# Shaping a nanobody against a bacterial Hpt domain

The target was an Hpt domain-containing protein from a Chitinophagaceae bacterium. Its binding site lay mostly on helices and mixed hydrophobic side chains with polar and charged ones.

Target sequence: MSEDLIDYSFLEELSGGAPQYKYDILGIFLDTMNEGLHNLANHITSDDFEAIEKQAHALKSPSGIVKVKGMHEIFQKIEHLGRERTGKEEIMQLFAEVQSTYQAAKPILEEERAKNEKLLDKEE

Starting nanobody: QVQLVESGGGLVQAGGSLRLSCAASGYEDDFFVFGWFRQAPGKEREGVAAMFLALGRTLYADSVKGRFTISRDKGKNTVYLQMDSLKPEDTATYYCAAFQDSDDDGFDQHWGQGTQVTVSS

Here is the predicted structure of the unmutated complex.
């Protein structure tokens, strides 16, 4: 069996398979990750541990709905280190990992979103 | 520890209205998502309405847009589903669900027990 980077099972459960619902949820996830990872990088560069904690917390929750392998766990680790105000080197390594994971997942998620858009166009 | 309790279901004639309530208790952090789902006999469970609380967004299934409204009373930790212009095809068991992070293993999803809505012609 091939290893899947993205577990869509909760997205399907939440949406009931409805293309419009999936399209919207995937859009929210992509927008949140694109903006949030950019902001997190800036907070890490600034050594702003409070902002690191808050941004990682905000990114953790969407990762539970669109389950990209390992992302939720990585954000949780970054959040905890930010809360403890320690471990910048580990935070940087975790950020590099989550950024790499998201970059691999992003085109797959965009394609899935586009599939659902096409289904909306054809339902008329 | 988190408990969701639905209420407000019942029998109603087509064109009528019902208001479902979901009371949440036993939580420390706010929910990320609060949603209503439904399942009719012989069909898969489907999303009806959701509030993405941290993102300030609400979503509705196409089949209920303009007829159903999700809302929240933060002071009573209660989320509502106002259902207007009900149709027989809205007949289902309605569930509320909430999603939040936990400190241990990432995230938890919580489901209520369901409340029956039956719409007769």
């Amino acid at each position: 069996m091939s290893e899947d980077l993205i577990d869509y099972s909760f997205l399907e459960e939440l949406s009931g398979g409805a293309p419009q619902y999936k399209y919207d949820i995937l859009g929210i996830f992509l927008d949140t990750m694109n903006e949030g990872l950019h902001n997190l990088a800036n907070h890490i560069t600034s050594d702003d541990f409070e902002a690191i904690e808050k941004q990682a917390h905000a990114l953790k929750s969407p990762s539970g709905i669109v389950k990209v392998k390992g992302m939720h766990e990585i954000f949780q680790k970054i959040e905890h280190l930010g809360r403890e105000r320690t471990g910048k080197e580990e935070i940087m390594q975790l950020f590099a990992e989550v950024q790499s994971t998201y970059q691999a997942a992003k085109p797959i998620l965009e394609e899935e979103r586009a599939k659902n858009e096409k289904l909306l166009d054809k339902e008329e | 520890q988190v408990q969701l309790v639905e209420s407000g279901g019942g029998l109603v004639q087509a064109g009528g209205s019902l208001r479902l309530s979901c009371a949440a208790s036993g939580y420390e952090d706010d929910f990320f998502v609060f949603g209503w789902f439904r399942q009719a006999p012989g069909k898969e469970r489907e999303g009806v309405a959701a509030m993405f609380l941290a993102l300030g967004r609400t979503l509705y299934a196409d089949s209920v847009k303009g007829r159903f409204t999700i809302s929240r009373d933060k002071g009573k930790n209660t989320v509502y589903l106002q259902m207007d212009s009900l149709k027989p095809e809205d007949t289902a068991t309605y569930y509320c669900a909430a999603f939040q992070d936990s400190d241990d293993d990432g995230f938890d999803q919580h489901w209520g027990q369901g409340t029956q809505v039956t719409v007769s012609s």

All structures and binding outcomes here were predicted, with no experiment behind them. Residues are numbered sequentially along each chain, without an antibody numbering scheme. Each variant was built on, and compared with, the best design so far, called the baseline.

## CDR2 and the hydrophobic surface

With A50Y, F52K and S102D, binding was expected to decrease relative to the starting baseline. Binder F52 had rested against target I28 and I65, and binder A50 had a backbone hydrogen bond to target Y21. No reliable pose emerged. Putting lysine against two isoleucines was plausibly costly, though its effect was not isolated.

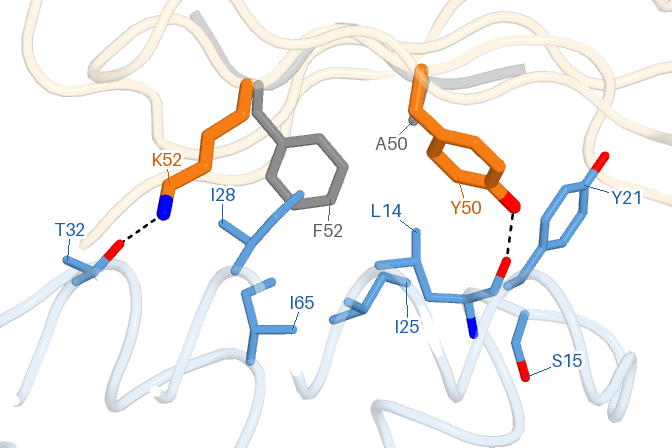
F52K and A50Y near target Y21, I28 and I65, with old side chains gray, new ones orange and target residues blue. The close-ups each come from a single predicted structure, whose polar contacts are dashed; the discussion ignores those that don't recur across predictions.

## CDR3 and the surface around target G64

Together, G106E, F107V and Q109S reinforced the predicted interaction and entered the baseline. Binder F107 had lain against target G64 and K67; the smaller valine met G64 and F10. Neither E106 nor S109 of the binder held a steady contact, while its A49 gained a backbone hydrogen bond to target Y21. No single change could be credited.

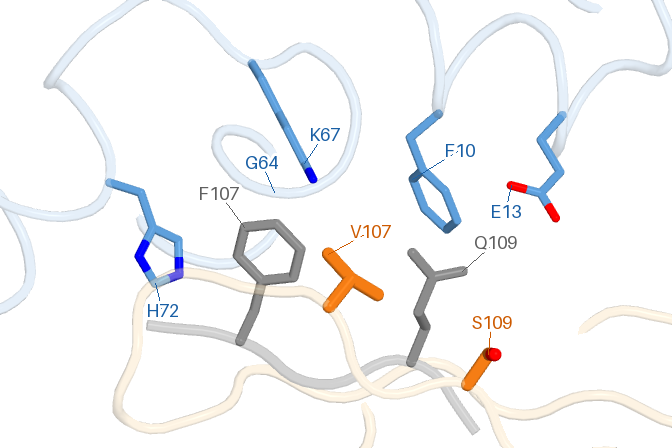
F107V and Q109S beside target F10, E13, G64 and K67.

D101L alone left the nanobody a far stronger predicted binder and was kept. The aspartate had hydrogen-bonded to target H72, whereas leucine settled against target G64. Glycine has no side chain, so it probably left a shallow hollow better suited to a hydrophobic group than to a charge. Binder V33, D103 and D105 also gained contacts with target F10, Q76 and K67, respectively.

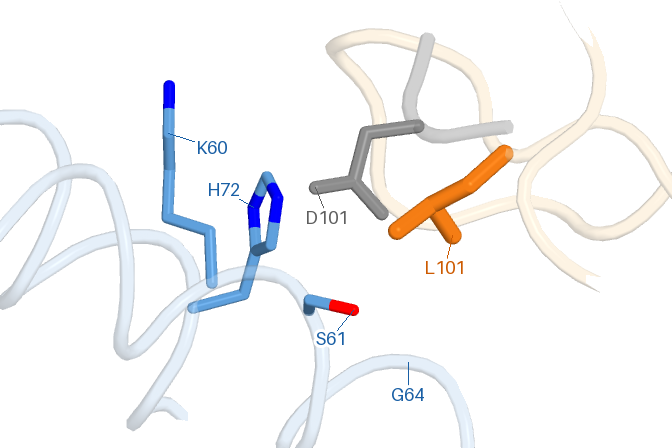
D101L among target K60, S61, G64 and H72.

The variant with L59F, L101D and D105W showed far poorer predicted binding and could not be placed reliably. It undid the helpful leucine and put large rings where binder L59 had met target Y21, D24 and I25, and binder D105 had met target K67 and H72. The reversal probably contributed, perhaps along with crowding.

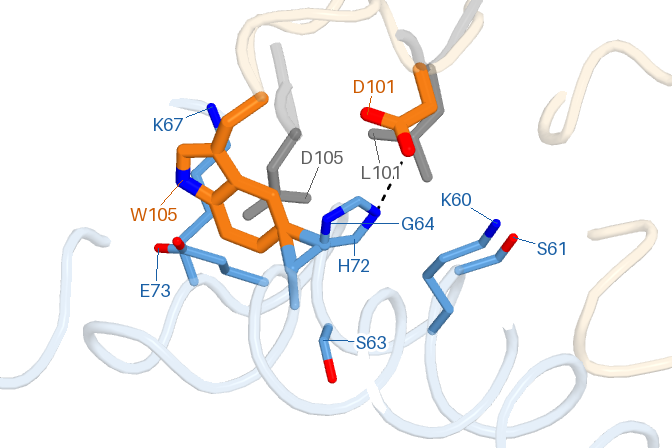
D105W and L101D near target G64, K67 and H72.

Placed in the baseline, F99E, L101Y, D103T and D105G shifted predicted binding sharply for the worse, again without a dependable pose. Binder F99 had covered target F10, E13 and L14. Glutamate there would remove the ring and could repel E13, although the simultaneous loss of binder L101 was another candidate cause.

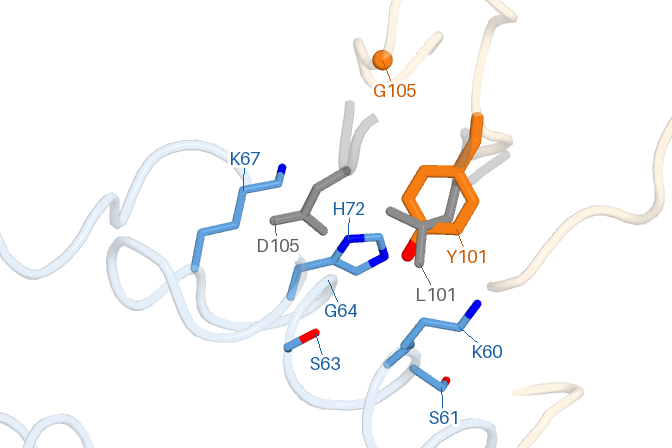
L101Y and D105G, laid onto the earlier design's pose, near target G64, K67 and H72.

## The loops facing target S61

With L53V, A54Q, L101D and V107L, binding was expected to fall far below the baseline. Binder D101 formed a salt bridge with target K60 and a hydrogen bond to H72, and binder L107 added contacts with target G64 and I65. However, binder F32 and V33 both lost target F10. Polar contacts carry a cost in displaced water, and these may not have repaid the lost hydrophobic packing.

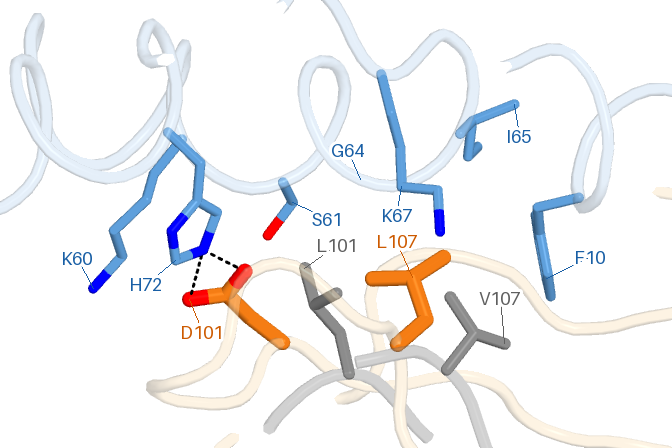
L101D and V107L beside target F10, K60, G64, I65 and H72.

The combination of V33I, A54Q, T58I and L101P severely undermined the modelled interaction. Binder Q54 gained a hydrogen bond to target S61, but P101 merely grazed that serine and gave up leucine's contact with target G64. Binder I33 retained target F10 and L14, while binder F32 moved from target F10 and G64 to S61 and I65, suggesting a less favorable seating.

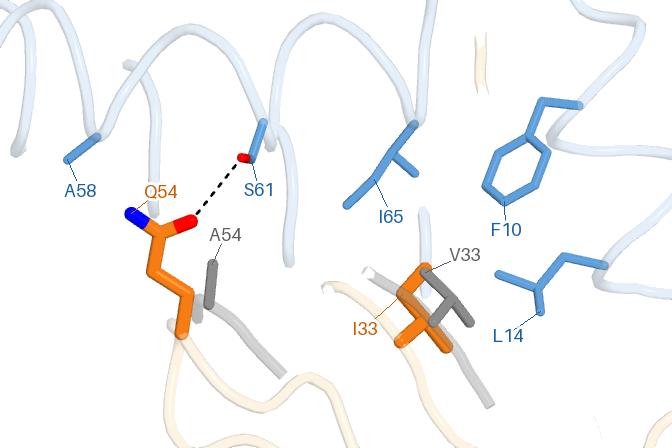
V33I and A54Q near target F10, L14 and S61.

## CDR3 beside target K67

D105G made the nanobody a stronger predicted binder and was carried forward. Aspartate had lain against target K67 and H72; glycine hardly reached them, but neighboring binder E106 gained a salt bridge with K67. Removing a competing charge or freeing the backbone may have allowed this. The same change had appeared in an unsuccessful combination, showing how grouped changes can hide a useful one.

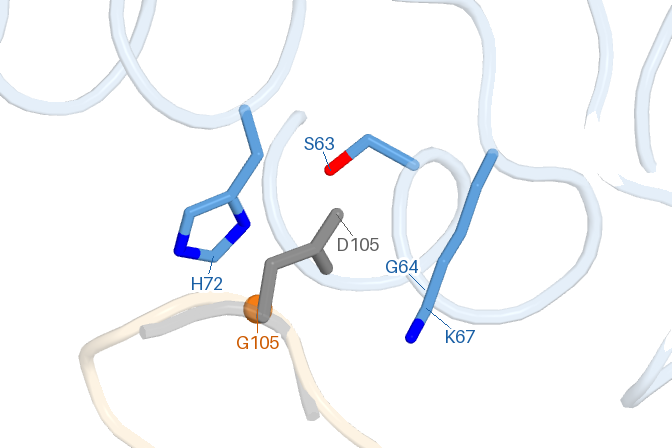
D105G beside target G64, K67 and H72.

## CDR2 beside target Y21

The L59S variant showed poorer predicted binding. Leucine had spanned target Y21, D24 and I25, whereas serine reached only Y21. Binder Y60 and D62 also lost their backbone hydrogen bonds to target Q20, so leucine's bulk probably steadied this stretch of the interface.

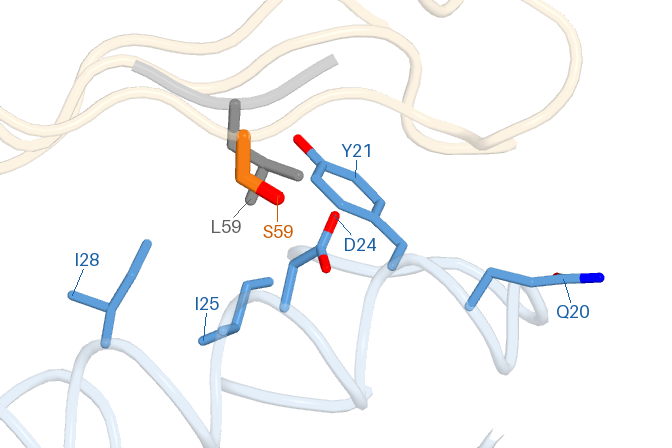
L59S among target Q20, Y21, D24 and I25.

## CDR1 and its neighbors around target F10 and L14

F34Y left predicted binding about where it was and was not adopted. Neither ring made steady contact with the target, so the added hydroxyl apparently had little to offer.

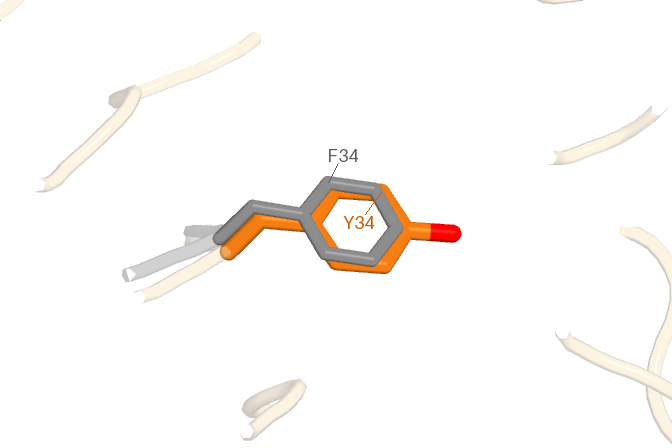
F34Y, with no target residue close enough to be drawn.

With F32Y, A50T, L101A and D103K, binding was expected to drop steeply. Binder residue 32 traded target F10 and G64 for S61 and a hydrogen bond to H72. Binder A101 fell short of target G64, and binder K103 lacked the earlier backbone hydrogen bonds to target H72 and Q76. New hydrogen bonds from binder T50 to target Y21 evidently did not compensate.

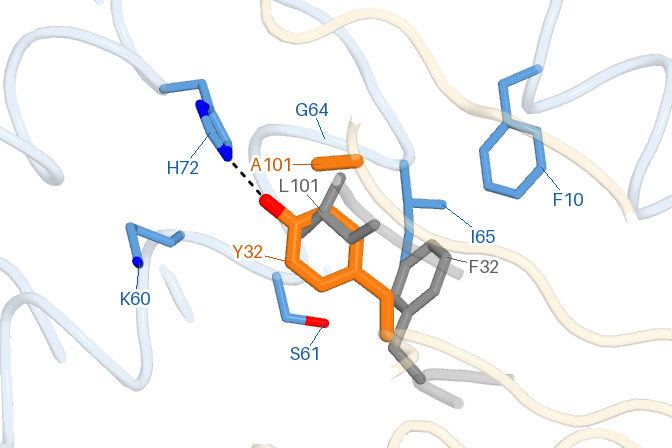
F32Y and L101A near target F10, S61, G64 and H72.

V33I, F34Y and D104S left the predicted interaction essentially undisturbed, and the baseline stood. Binder I33 kept target F10 and L14 and added I65, while binder positions 34 and 104 had little or no contact. An extra contact did not guarantee a gain.

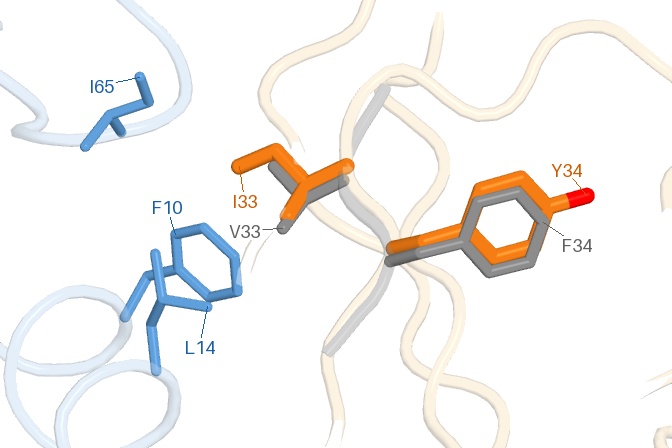
V33I and F34Y with target F10, L14 and I65.

E28T, F31V, V33I and S102L produced a stronger predicted binder, which became the baseline. Binder I33 met target F10 and L14 as valine had, binder L102 only brushed target H72, and the other two changed residues made no steady contact. Binder F32 added target S61, but the contacts did not clearly explain the gain.

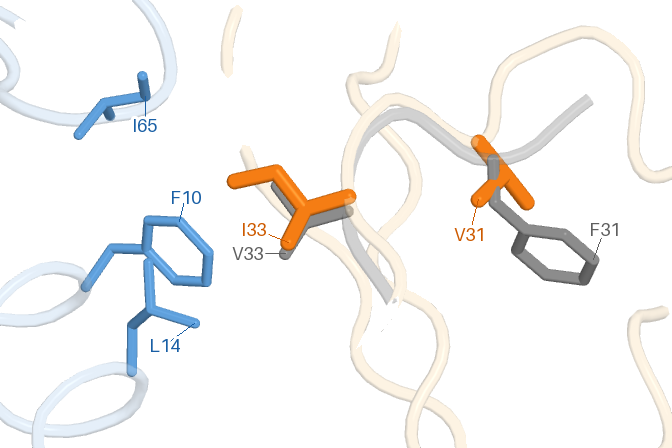
V33I and F31V with target F10, L14 and I65.

The variant with F32T, L59K, F99I and G105T showed far poorer predicted binding and had no trustworthy pose. It removed two binder rings that had contacted target F10, and put a charge where leucine had met target Y21, D24 and I25. Any attraction between lysine and D24 was probably outweighed by lost packing.

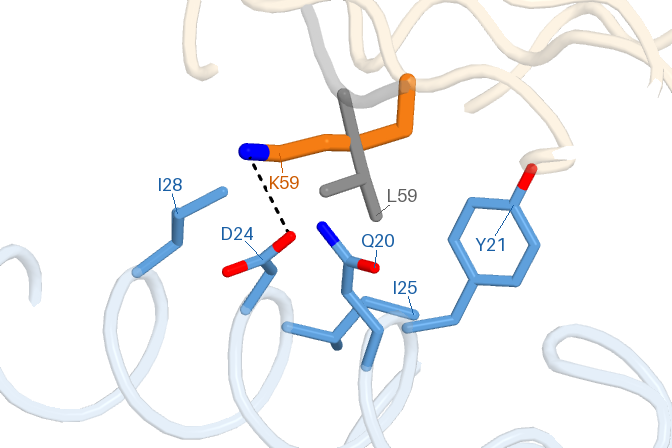
L59K near target Y21, D24 and I25.

Introducing I33M, A54Q and R57L shifted predicted binding very unfavorably. Binder M33 kept target L14 but lost F10, and binder F32 lost target G64. Binder Q54 again hydrogen-bonded to target S61, and binder L57 preserved the contact with target I28. Flexible methionine may have fitted less well than isoleucine, though the other changes could share the blame.

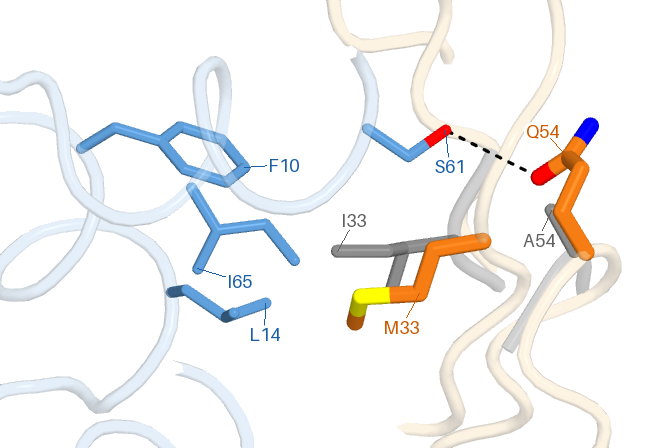
I33M and A54Q beside target F10, L14 and S61.

With I33Y alone, binding was expected to decrease greatly. Tyrosine also kept target L14 and lost F10, while binder F32 and L101 both left target G64, and binder F52 left target L14. The large ring probably disturbed neighboring loops, suggesting that this position suited a compact, branched side chain such as valine or isoleucine.

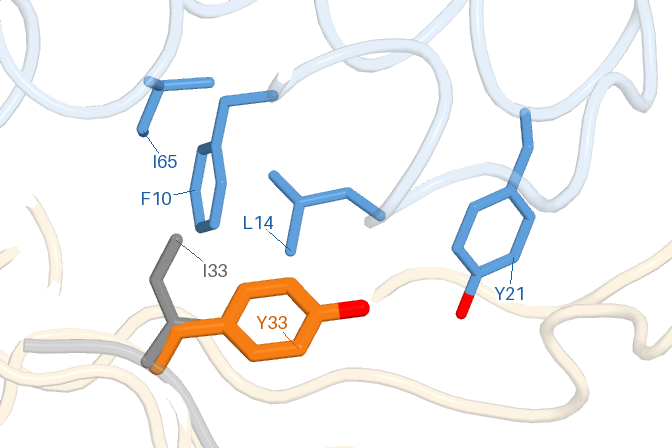
I33Y among target F10, L14, Y21 and I65.

## The base of CDR2

A50F left the modelled interaction about as strong as before and was not kept. Alanine had scarcely reached target Y21, whereas phenylalanine met both Y21 and L14. Yet binder F37 lost target L14 and binder F52 lost target I28, so the gains and losses may have cancelled.

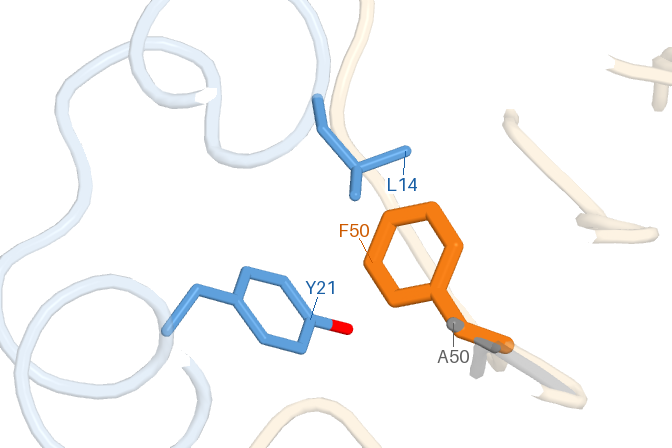
A50F beside target L14 and Y21.

## CDR3 near target F10 and E13

G105S, V107L and S109L left the nanobody a far weaker predicted binder, with no reliable pose. In the baseline, binder V107 rested on target F10, and binder S109 by then hydrogen-bonded to target E13. A leucine side chain could not supply that bond, and replacing glycine may have constrained the loop, but the cause remained uncertain.

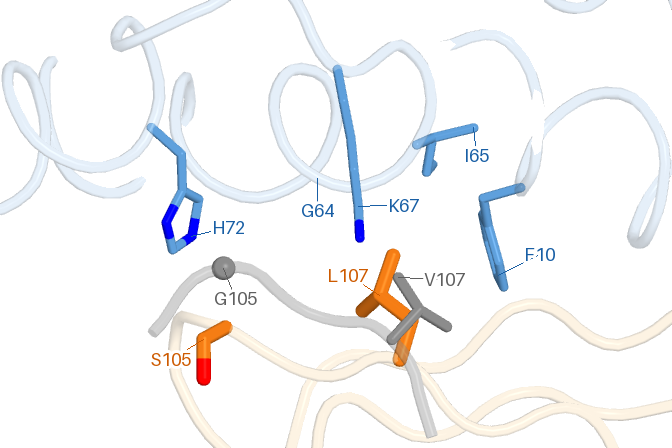
V107L and G105S near target F10, G64 and K67.

## The whole interface

The best design was the baseline established by E28T, F31V, V33I and S102L, which also carried D101L, D105G, G106E, F107V and Q109S. It was predicted to bind far better than the starting nanobody, with a confidently modelled interface.

Final nanobody: QVQLVESGGGLVQAGGSLRLSCAASGYTDDVFIFGWFRQAPGKEREGVAAMFLALGRTLYADSVKGRFTISRDKGKNTVYLQMDSLKPEDTATYYCAAFQLLDDGEVDSHWGQGTQVTVSS

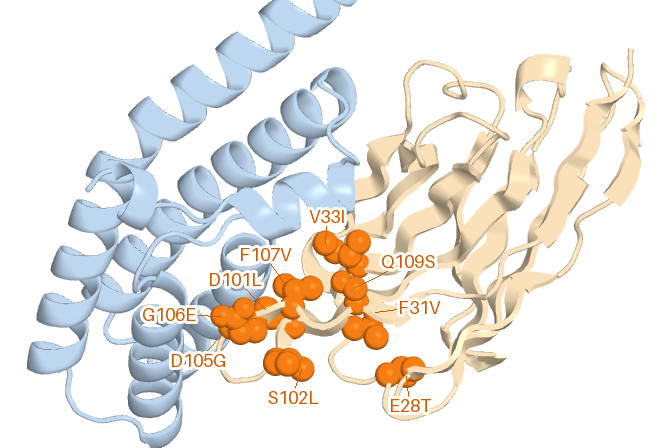
The final complex, with the target pale blue, the binder pale orange and side chains that differ from the start as orange spheres.

The predictions favored hydrophobic coverage of target F10 and L14, supplied by the binder's aromatic F32, F37 and F99 and compact, branched I33 and V107. They also favored leucine at binder position 101, over target G64, and at binder position 59, across target Y21, D24 and I25. The ring of binder F52 linked target L14, I28 and I65.

Around this packing, the favored design paired binder E106 with target K67, apparently helped by glycine at binder position 105, and made backbone hydrogen bonds involving target Q20, Y21, H72 and Q76.

Single changes in the binder argued against aspartate at 101 or 105, serine at 59 and tyrosine at 33. Combined changes argued more tentatively against charges at 52 or 99, glutamine at 54, and gaining polar contacts at the expense of packing against target F10 and G64.